# A nanobody against a YutG/PgpA domain-containing protein

## The starting design

The target is a YutG/PgpA domain-containing protein from candidate division MSBL1, possibly a single domain of it. All structures and binding outcomes here are computed, not measured. Residues are numbered sequentially along each chain, not by an antibody scheme.

Target: MGKCVRKACKESLKSCGFNPGRSLAKRLEEREISYDEILDTAEEAFVKNPSFEEGDVRKKLEEELEDAFKDANLASLILSGLRLEEDGKYGLIPNLPNEVFKSDPVHLLADEIIGMRIANYINGSKGIFEFERIDRNKPGILGKLGPFLDDVIGGLIGGICSRAYERRNQNENS

Starting nanobody: QVQLQESGGGLVQPGGSLRLSCAASGTTIILKTMGWYRQAPGKERELVASILSPELIAYAESVEGRFTISRDNVKNTLYLQMNSLKPEDTAMYYCRDKASDSWGQGTQVTVSS

The two are predicted to dock like this:
Amino acid sequence: MGKCVRKACKESLKSCGFNPGRSLAKRLEEREISYDEILDTAEEAFVKNPSFEEGDVRKKLEEELEDAFKDANLASLILSGLRLEEDGKYGLIPNLPNEVFKSDPVHLLADEIIGMRIANYINGSKGIFEFERIDRNKPGILGKLGPFLDDVIGGLIGGICSRAYERRNQNENS
Amino acid sequence: QVQLQESGGGLVQPGGSLRLSCAASGTTIILKTMGWYRQAPGKERELVASILSPELIAYAESVEGRFTISRDNVKNTLYLQMNSLKPEDTAMYYCRDKASDSWGQGTQVTVSS
């Protein structure tokens, strides 16, 4: 701690091994949540529509995910879930022992609230609907994540799926 | 042990209304994600509406504006008010507690002239 002075200066942080320019995608990759796994999961969860060709779906989902990853509010919400997942694993969340956290307790609601708020932020009630729809089966990477990350990434996926679907329909009506 | 019991289904003419109830025991439904699902013969069970709080409610596009999900904290009961019913709303309706993944046995809604 005393060897490395905490500074806002980019140069000083690099000398201590900090990289202040780390993207949300990089922060997620550090926890073994890859950009491609999010896209694979979103494509698996996407509601099929006869007017969508298979290649078109992934392209639209990638556009939505790229846009979402540029938003600092979304990054803040997702990172809050990342930090809470880590604190939960180590029993650092007050009144939530790590053994209870590991069992995905039925009385924990904070993860759902964060997930729903992410979905709502991206595409309103339609985002929430898609998040709740895909939660039933937990496709792709969602089945491998802990309570907070499951809901945070699930909310992101529900949001972008619903927005990609909606924007496809808008193009068809214009 | 969570137990959910739906009621309020029945036969109704198109344009009519029904109010479904889901009485919960073994848990409180306050501050929990609760949902209504439906399953028509030969189709998969689909989400109709969900609620965590008054600000976090979602509806299927096919029912938005016609159905209203709500809960009564005193009676520990979830409701689905169904207005302007259509023949395509015919299905078995199920209540779900998301946290425990518990389901009721369902109540039949039939919309027919």
């Amino acid at each position: 701690m005393g060897k490395c002075v905490r500074k806002a200066c980019k140069e000083s942080l690099k000398s201590c091994g900090f990289n202040p320019g780390r993207s949300l995608a990089k922060r997620l990759e550090e926890r073994e949540i890859s950009y491609d796994e999010i896209l694979d999961t979103a494509e698996e969860a996407f509601v099929k529509n006869p007017s969508f060709e298979e290649g078109d779906v992934r392209k639209k989902l990638e556009e939505e995910l790229e846009d979402a990853f540029k938003d600092a509010n979304l990054a803040s919400l997702i990172l809050s879930g990342l930090r809470l997942e880590e604190d939960g694993k180590y029993g650092l969340i007050p009144n939530l022992p790590n053994e209870v956290f590991k069992s995905d307790p039925v009385h924990l609601l904070a993860d759902e609230i964060i997930g729903m708020r992410i979905a709502n932020y991206i595409n309103g009630s339609k985002g929430i609907f898609e998040f709740e729809r895909i939660d039933r089966n937990k496709p792709g990477i969602l089945g491998k994540l802990g309570p907070f990350l499951d809901d945070v990434i699930g909310g992101l996926i529900g949001g972008i799926c619903s927005r990609a679907y909606e924007r496809r329909n808008q193009n068809e009506n214009s | 042990q969570v137990q959910l019991q739906e009621s309020g289904g029945g036969l109704v003419q198109p344009g009519g209304s029904l109010r479904l109830s889901c009485a919960a025991s073994g848990t409180t439904i306050i501050l929990k994600t609760m949902g209504w699902y439906r399953q028509a013969p030969g189709k998969e069970r689909e989400l109709v509406a969900s609620i965590l709080s008054p600000e976090l409610i979602a509806y299927a596009e096919s029912v938005e504006g016609r159905f209203t999900i709500s809960r009564d904290n005193v009676k520990n009961t979830l409701y689905l008010q169904m207005n302007s019913l259509k023949p395509e709303d015919t299905a078995m309706y199920y209540c779900r507690d998301k946290a425990s993944d518990s389901w009721g046995q369902g109540t039949q809604v039939t919309v027919s002239s």

The nanobody sits on a largely helical surface. Its Leu52 and Leu56 in CDR2 cover the target's Ile113, Met116 and Arg117, while its Leu47, Ala58 and Ala60 gather around the target's Phe129. In CDR1, Thr33 hydrogen-bonds to the target's Glu112, and in CDR3, Lys98 lies among acidic target residues. Every swap is in the nanobody, and each candidate is compared with the working design, the best so far.

## CDR2 and the target's helices

The first candidate, L56V, alters a CDR2 leucine resting on the target's Met116 and Arg117. Predicted affinity is much lower, and no reliable pose emerges. Valine may be too short to cover this surface.

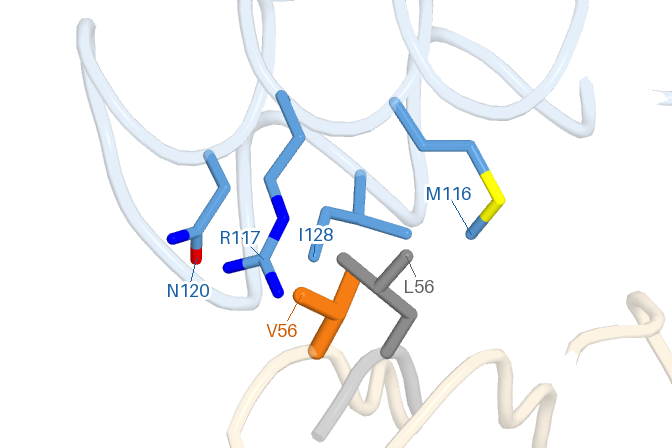
L56V beside target Met116, Arg117, Asn120 and Ile128, with the old side chain gray, the new one orange and the target blue. Here and below, any dashes link polar atoms that lie close in one sampled model; the text counts only contacts that most of the models share.

Next come Y59V in CDR2 and A99Y in CDR3, where the old residues graze the target's Phe129 and sit against its Val106, respectively. Predicted affinity is lower. With the pose uncertain, neither swap can be singled out.

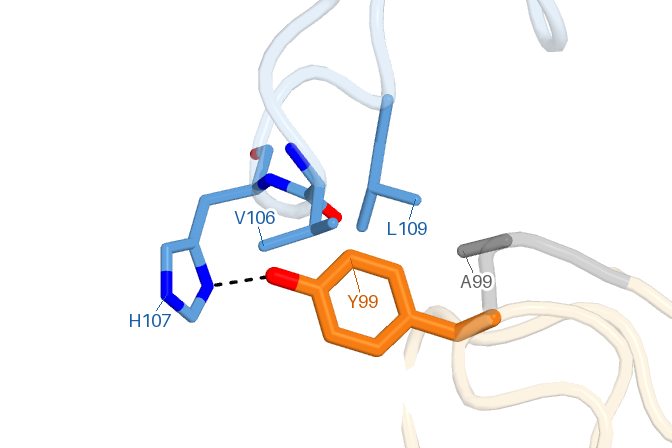
A99Y near target Val106, His107 and Leu109.

L52V shortens the leucine lying on the target's Ile113 and Met116, and Y59M accompanies it. The pair has much lower predicted affinity and no dependable pose. Lost hydrophobic reach at 52 is plausible, though Met59 may contribute.

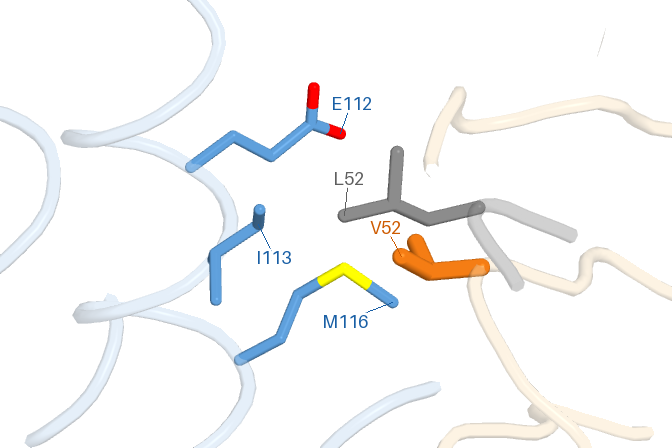
L52V with target Glu112, Ile113 and Met116.

## CDR3 and the acidic patch

K98H replaces a lysine that lies against the target's Glu112 and forms salt bridges with Glu132 and Asp135. Predicted affinity falls sharply, and the model cannot place the nanobody with confidence. Histidine, shorter and mostly neutral, probably cannot sustain those bridges.

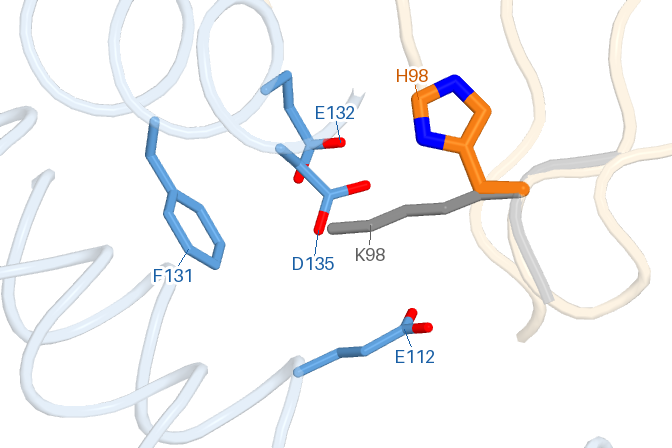
K98H, overlaid on the earlier pose, among target Glu112, Glu132 and Asp135.

K98N changes the same lysine, together with S100A at a serine that brushes the target's Val106. Again predicted affinity is much lower and the pose uncertain. The missing positive charge is the likelier cause.

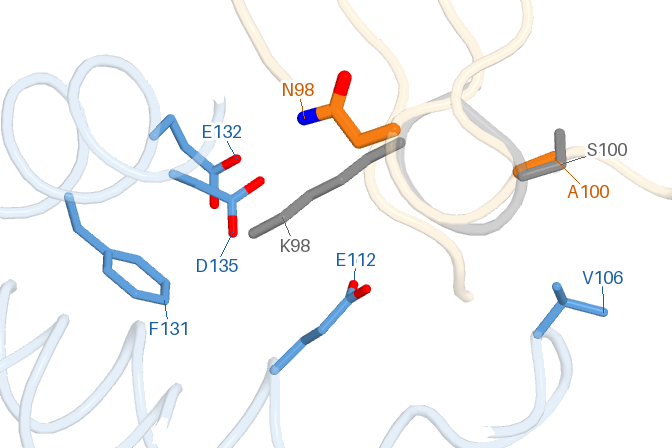
K98N and S100A, overlaid on the earlier pose, with target Val106, Glu112, Glu132 and Asp135.

Another candidate combines K98Y and S100Y with K32V, at a CDR1 lysine resting on the target's Leu109. It gives far lower predicted affinity, without a trustworthy pose. This fits a need for charge at 98, although the other swaps confound the reading.

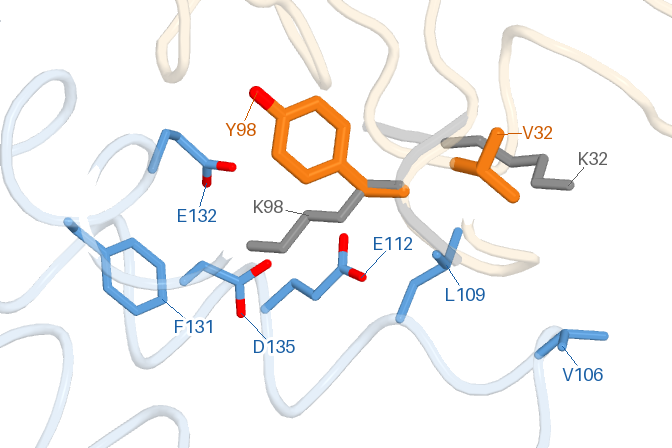
K98Y and K32V, overlaid on the earlier pose, near target Leu109, Glu112, Glu132 and Asp135.

## The middle of CDR2

L52I keeps the size of the leucine on the target's Ile113 and Met116 but moves its branch. Predicted affinity is much lower, with no settled pose. Like valine, isoleucine branches next to the backbone, a shape this site may not accommodate.

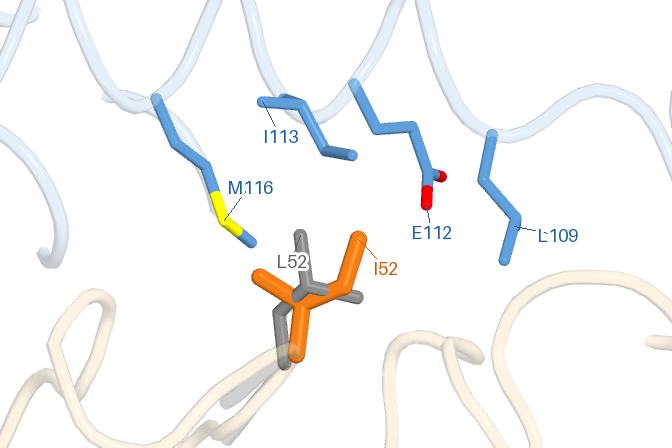
L52I facing target Leu109, Glu112, Ile113 and Met116.

L52M changes that leucine again, alongside A58G at an alanine touching the target's Ile128 and Phe129. Predicted affinity is much higher, and this becomes the working design. Met52 retains leucine's contacts and also reaches Glu112, while Gly58 only skims the target. Elsewhere, nanobody Ser50 meets Glu132, and the backbone of Ile57 hydrogen-bonds to target Ser125. Nanobody Arg45 loses both its backbone hydrogen bond and its like-charge approach to target Arg136, which nanobody Arg96 now nears. Flexible methionine and tiny glycine may let the nanobody settle differently, but their effects are not separated.

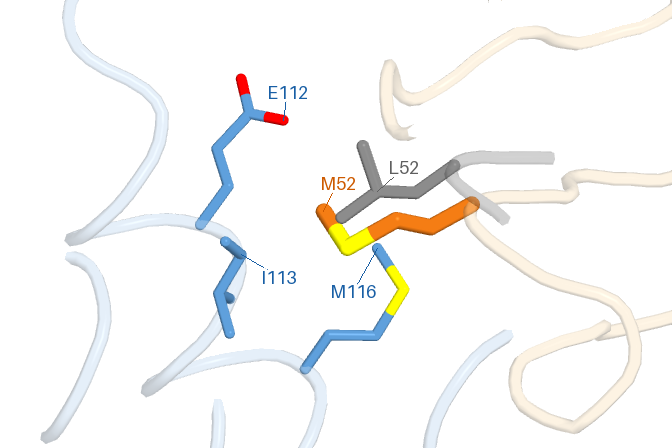
L52M against target Glu112, Ile113 and Met116.

S50Y enlarges the serine on the target's Glu132, and Y59V replaces a tyrosine lightly touching Ser125 and Phe129. Predicted affinity drops steeply, leaving no reliable pose. A ring may crowd position 50, though Val59 also appeared in an earlier setback.

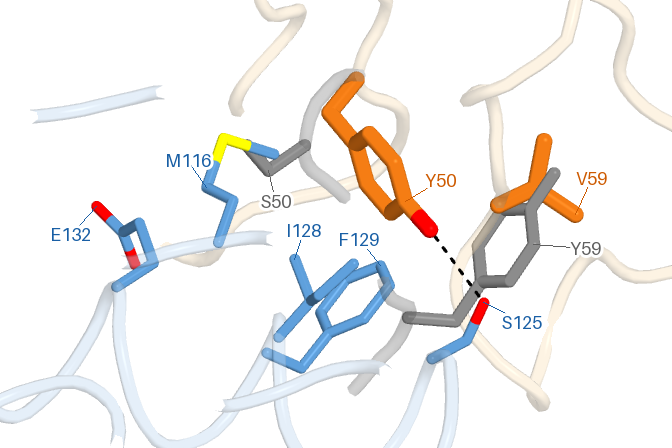
S50Y and Y59V near target Ser125, Ile128, Phe129 and Glu132.

S50V changes the same serine alone. Predicted affinity is much higher, and the swap is kept. Val50 still lies on the target's Glu132; nanobody Arg96 no longer sits close to Arg136, and Thr33 stops touching Met116. Better filling of a small space or eased repulsion could help, but the contacts do not fully explain so large a gain.

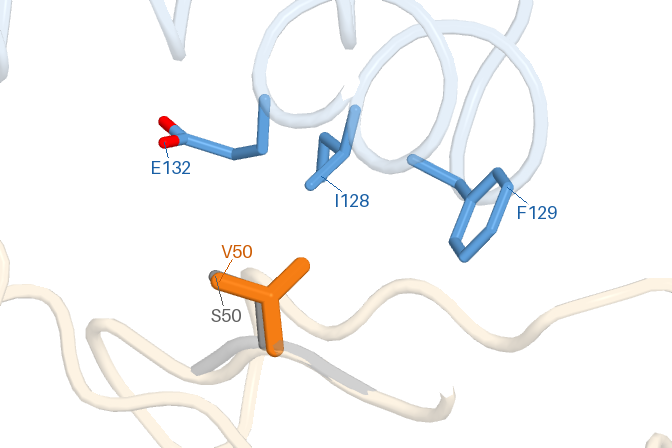
S50V beside target Ile128, Phe129 and Glu132.

T33L replaces the threonine bonded to the target's Glu112, while V50S restores serine against Glu132. The result is much lower predicted affinity and an uncertain pose. Leucine cannot make the side-chain hydrogen bond, but giving up Val50 could suffice to explain the loss.

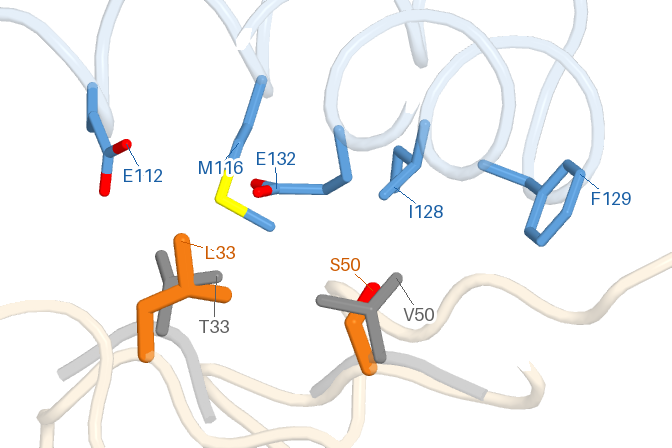
T33L and V50S with target Glu112, Met116, Ile128 and Glu132.

V50S recurs with G58A and A99P, where the glycine skims the target's Ser125, Ile128 and Phe129 and the alanine grazes Val106, Leu109 and Glu112. Predicted affinity is far lower. Ala58 presses on Ile128 and Phe129, and Pro99 on Leu109, but Ser50 hardly meets the target and nanobody Leu47 leaves Arg133. Undoing earlier swaps, especially Val50, probably outweighs the added packing.

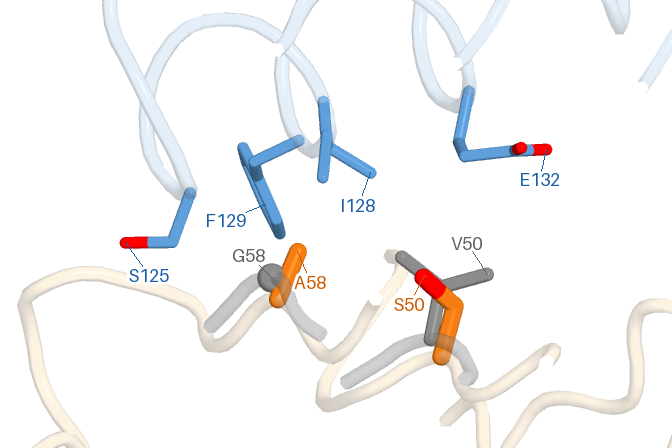
G58A and V50S near target Ser125, Ile128, Phe129 and Glu132.

## The Val106 loop and the Ser125 edge

K32R, I57L and A99K arrive together. Lys32 and Ala99 only brush the target around Leu109, and Ile57 has its backbone bond to Ser125. Predicted affinity is higher, and all three swaps join the working design. Lys99 forms salt bridges with the target's Asp104 and Asp111, hydrogen-bonds to the Leu108 backbone, and lies along Val106, Leu108, Leu109 and Glu112. Arg32 bonds to the Val106 backbone and rests on Leu109, while Leu57 loses the Ser125 bond. Nanobody Arg96 also gains a salt bridge to Glu132, and Val50 reaches Ile128. Matching charges probably help, though no swap is isolated.

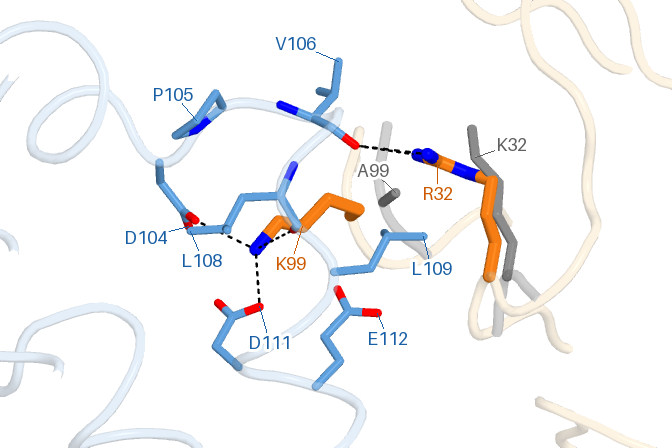
A99K and K32R with target Asp104, Val106, Leu108, Leu109 and Asp111.

G58L adds bulk at the glycine near the target's Ser125, Ile128 and Phe129, and R96N replaces the arginine paired with Glu132. Predicted affinity is much lower, with no dependable pose. Crowding, the lost charge or both could be responsible.

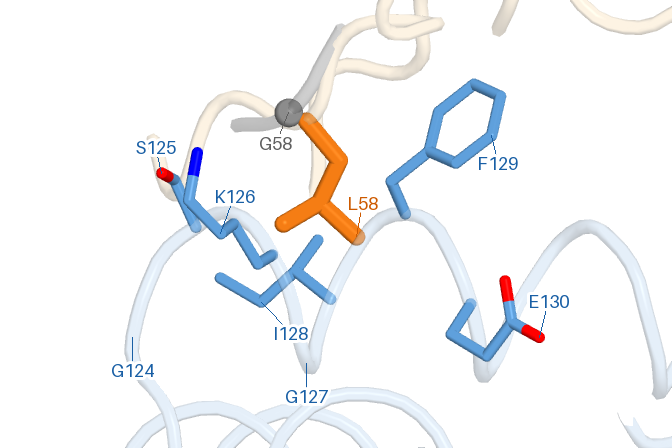
G58L, overlaid on the earlier pose, beside target Ser125, Ile128 and Phe129.

Y59W enlarges the tyrosine grazing the target's Phe129, and K99E reverses the charge facing Asp104 and Asp111. This pair has lower predicted affinity. Trp59 reaches Ser125, and Glu99 bonds to the His107 backbone, but the salt bridges at 99 vanish, as do Arg32's contacts. Glutamate likely suits this acidic neighborhood poorly.

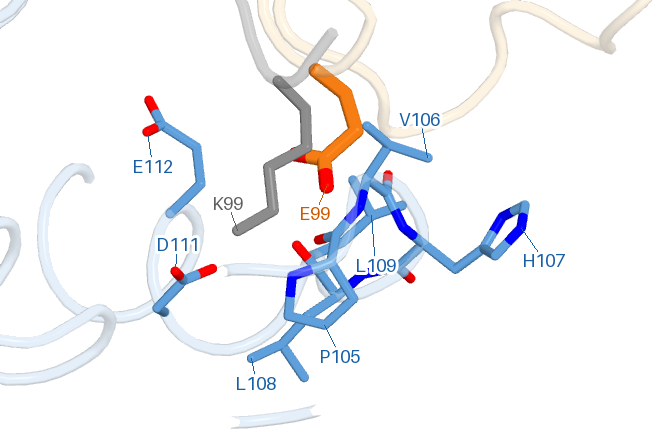
K99E near target Val106, His107, Leu109 and Asp111.

L57I restores isoleucine at a light contact with the target's Ser125 and Ile128, while K98Y replaces the lysine bridging Glu132 and Asp135. Predicted affinity is far lower. Ile57 touches as lightly as leucine did, and Tyr98 merely rests on Glu132. Nanobody Arg96 loses its salt bridge too, although Glu55 gains one with target Arg117. Lost charge pairing in CDR3 is the likely cause.

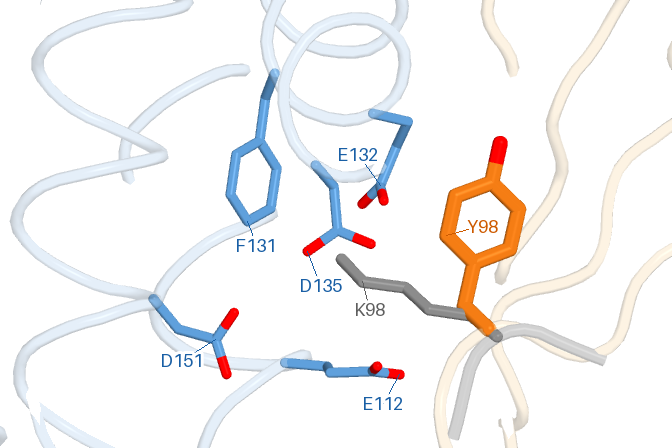
K98Y among target Glu112, Glu132, Asp135 and Asp151.

L57W puts a large ring at that same lightly touching leucine. Predicted affinity is essentially unchanged, so Leu57 stays. Trp57 lies on the target's Ser125, but the Val50 contact with Ile128 and the Arg96 salt bridge disappear, perhaps offsetting any gain.

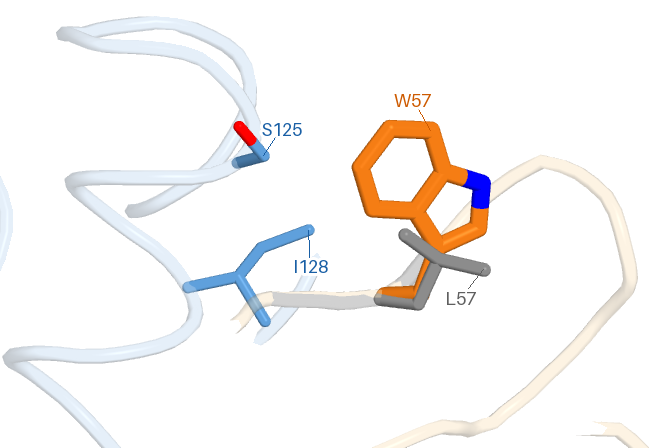
L57W beside target Ser125 and Ile128.

## The resulting complex

The best design carries K32R, S50V, L52M, I57L, A58G and A99K. Its predicted affinity is much higher than the starting design's, and its interface is modelled with confidence.

Final nanobody: QVQLQESGGGLVQPGGSLRLSCAASGTTIILRTMGWYRQAPGKERELVAVIMSPELLGYAESVEGRFTISRDNVKNTLYLQMNSLKPEDTAMYYCRDKKSDSWGQGTQVTVSS

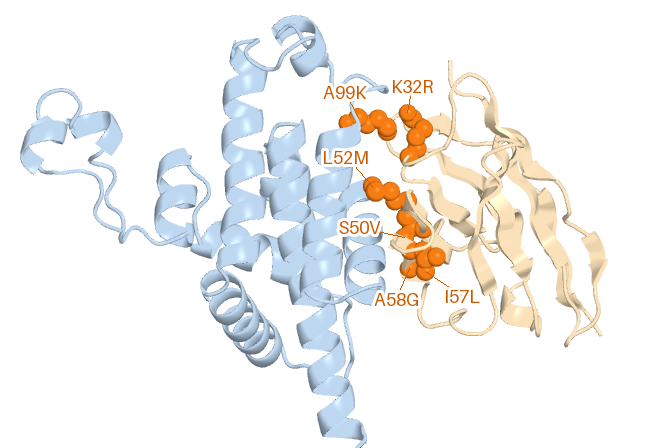
The final complex, with the target pale blue, the nanobody pale orange and side chains that differ from the start as orange spheres.

## What this target wants

The predictions favor long, positively charged side chains in CDR3: Lys98 for the target's Glu132 and Asp135 and, on less direct evidence, Lys99 for Asp104 and Asp111 and Arg96 for Glu132. In CDR1, Arg32 and Thr33 supply hydrogen bonds to the Val106 backbone and Glu112.

In CDR2, they favor compact, hydrophobic valine at 50, flexible methionine at 52 over the target's Ile113 and Met116, and leucine at 56. Glycine at 58 gains only in company with Met52, and position 57 tolerates a large ring. The framework completes the modelled interface, with Leu47 and Ala60 on the target's Phe129, Tyr37 bonded to Glu132, Trp103 on Arg136 and Glu64 paired with Lys126.

The predictions argue against removing the charge at 98 or branching next to the backbone at 52 and 56. Combined swaps also caution against an acid at 99, bulky residues at 50 or 58, and replacing Thr33 or Tyr59.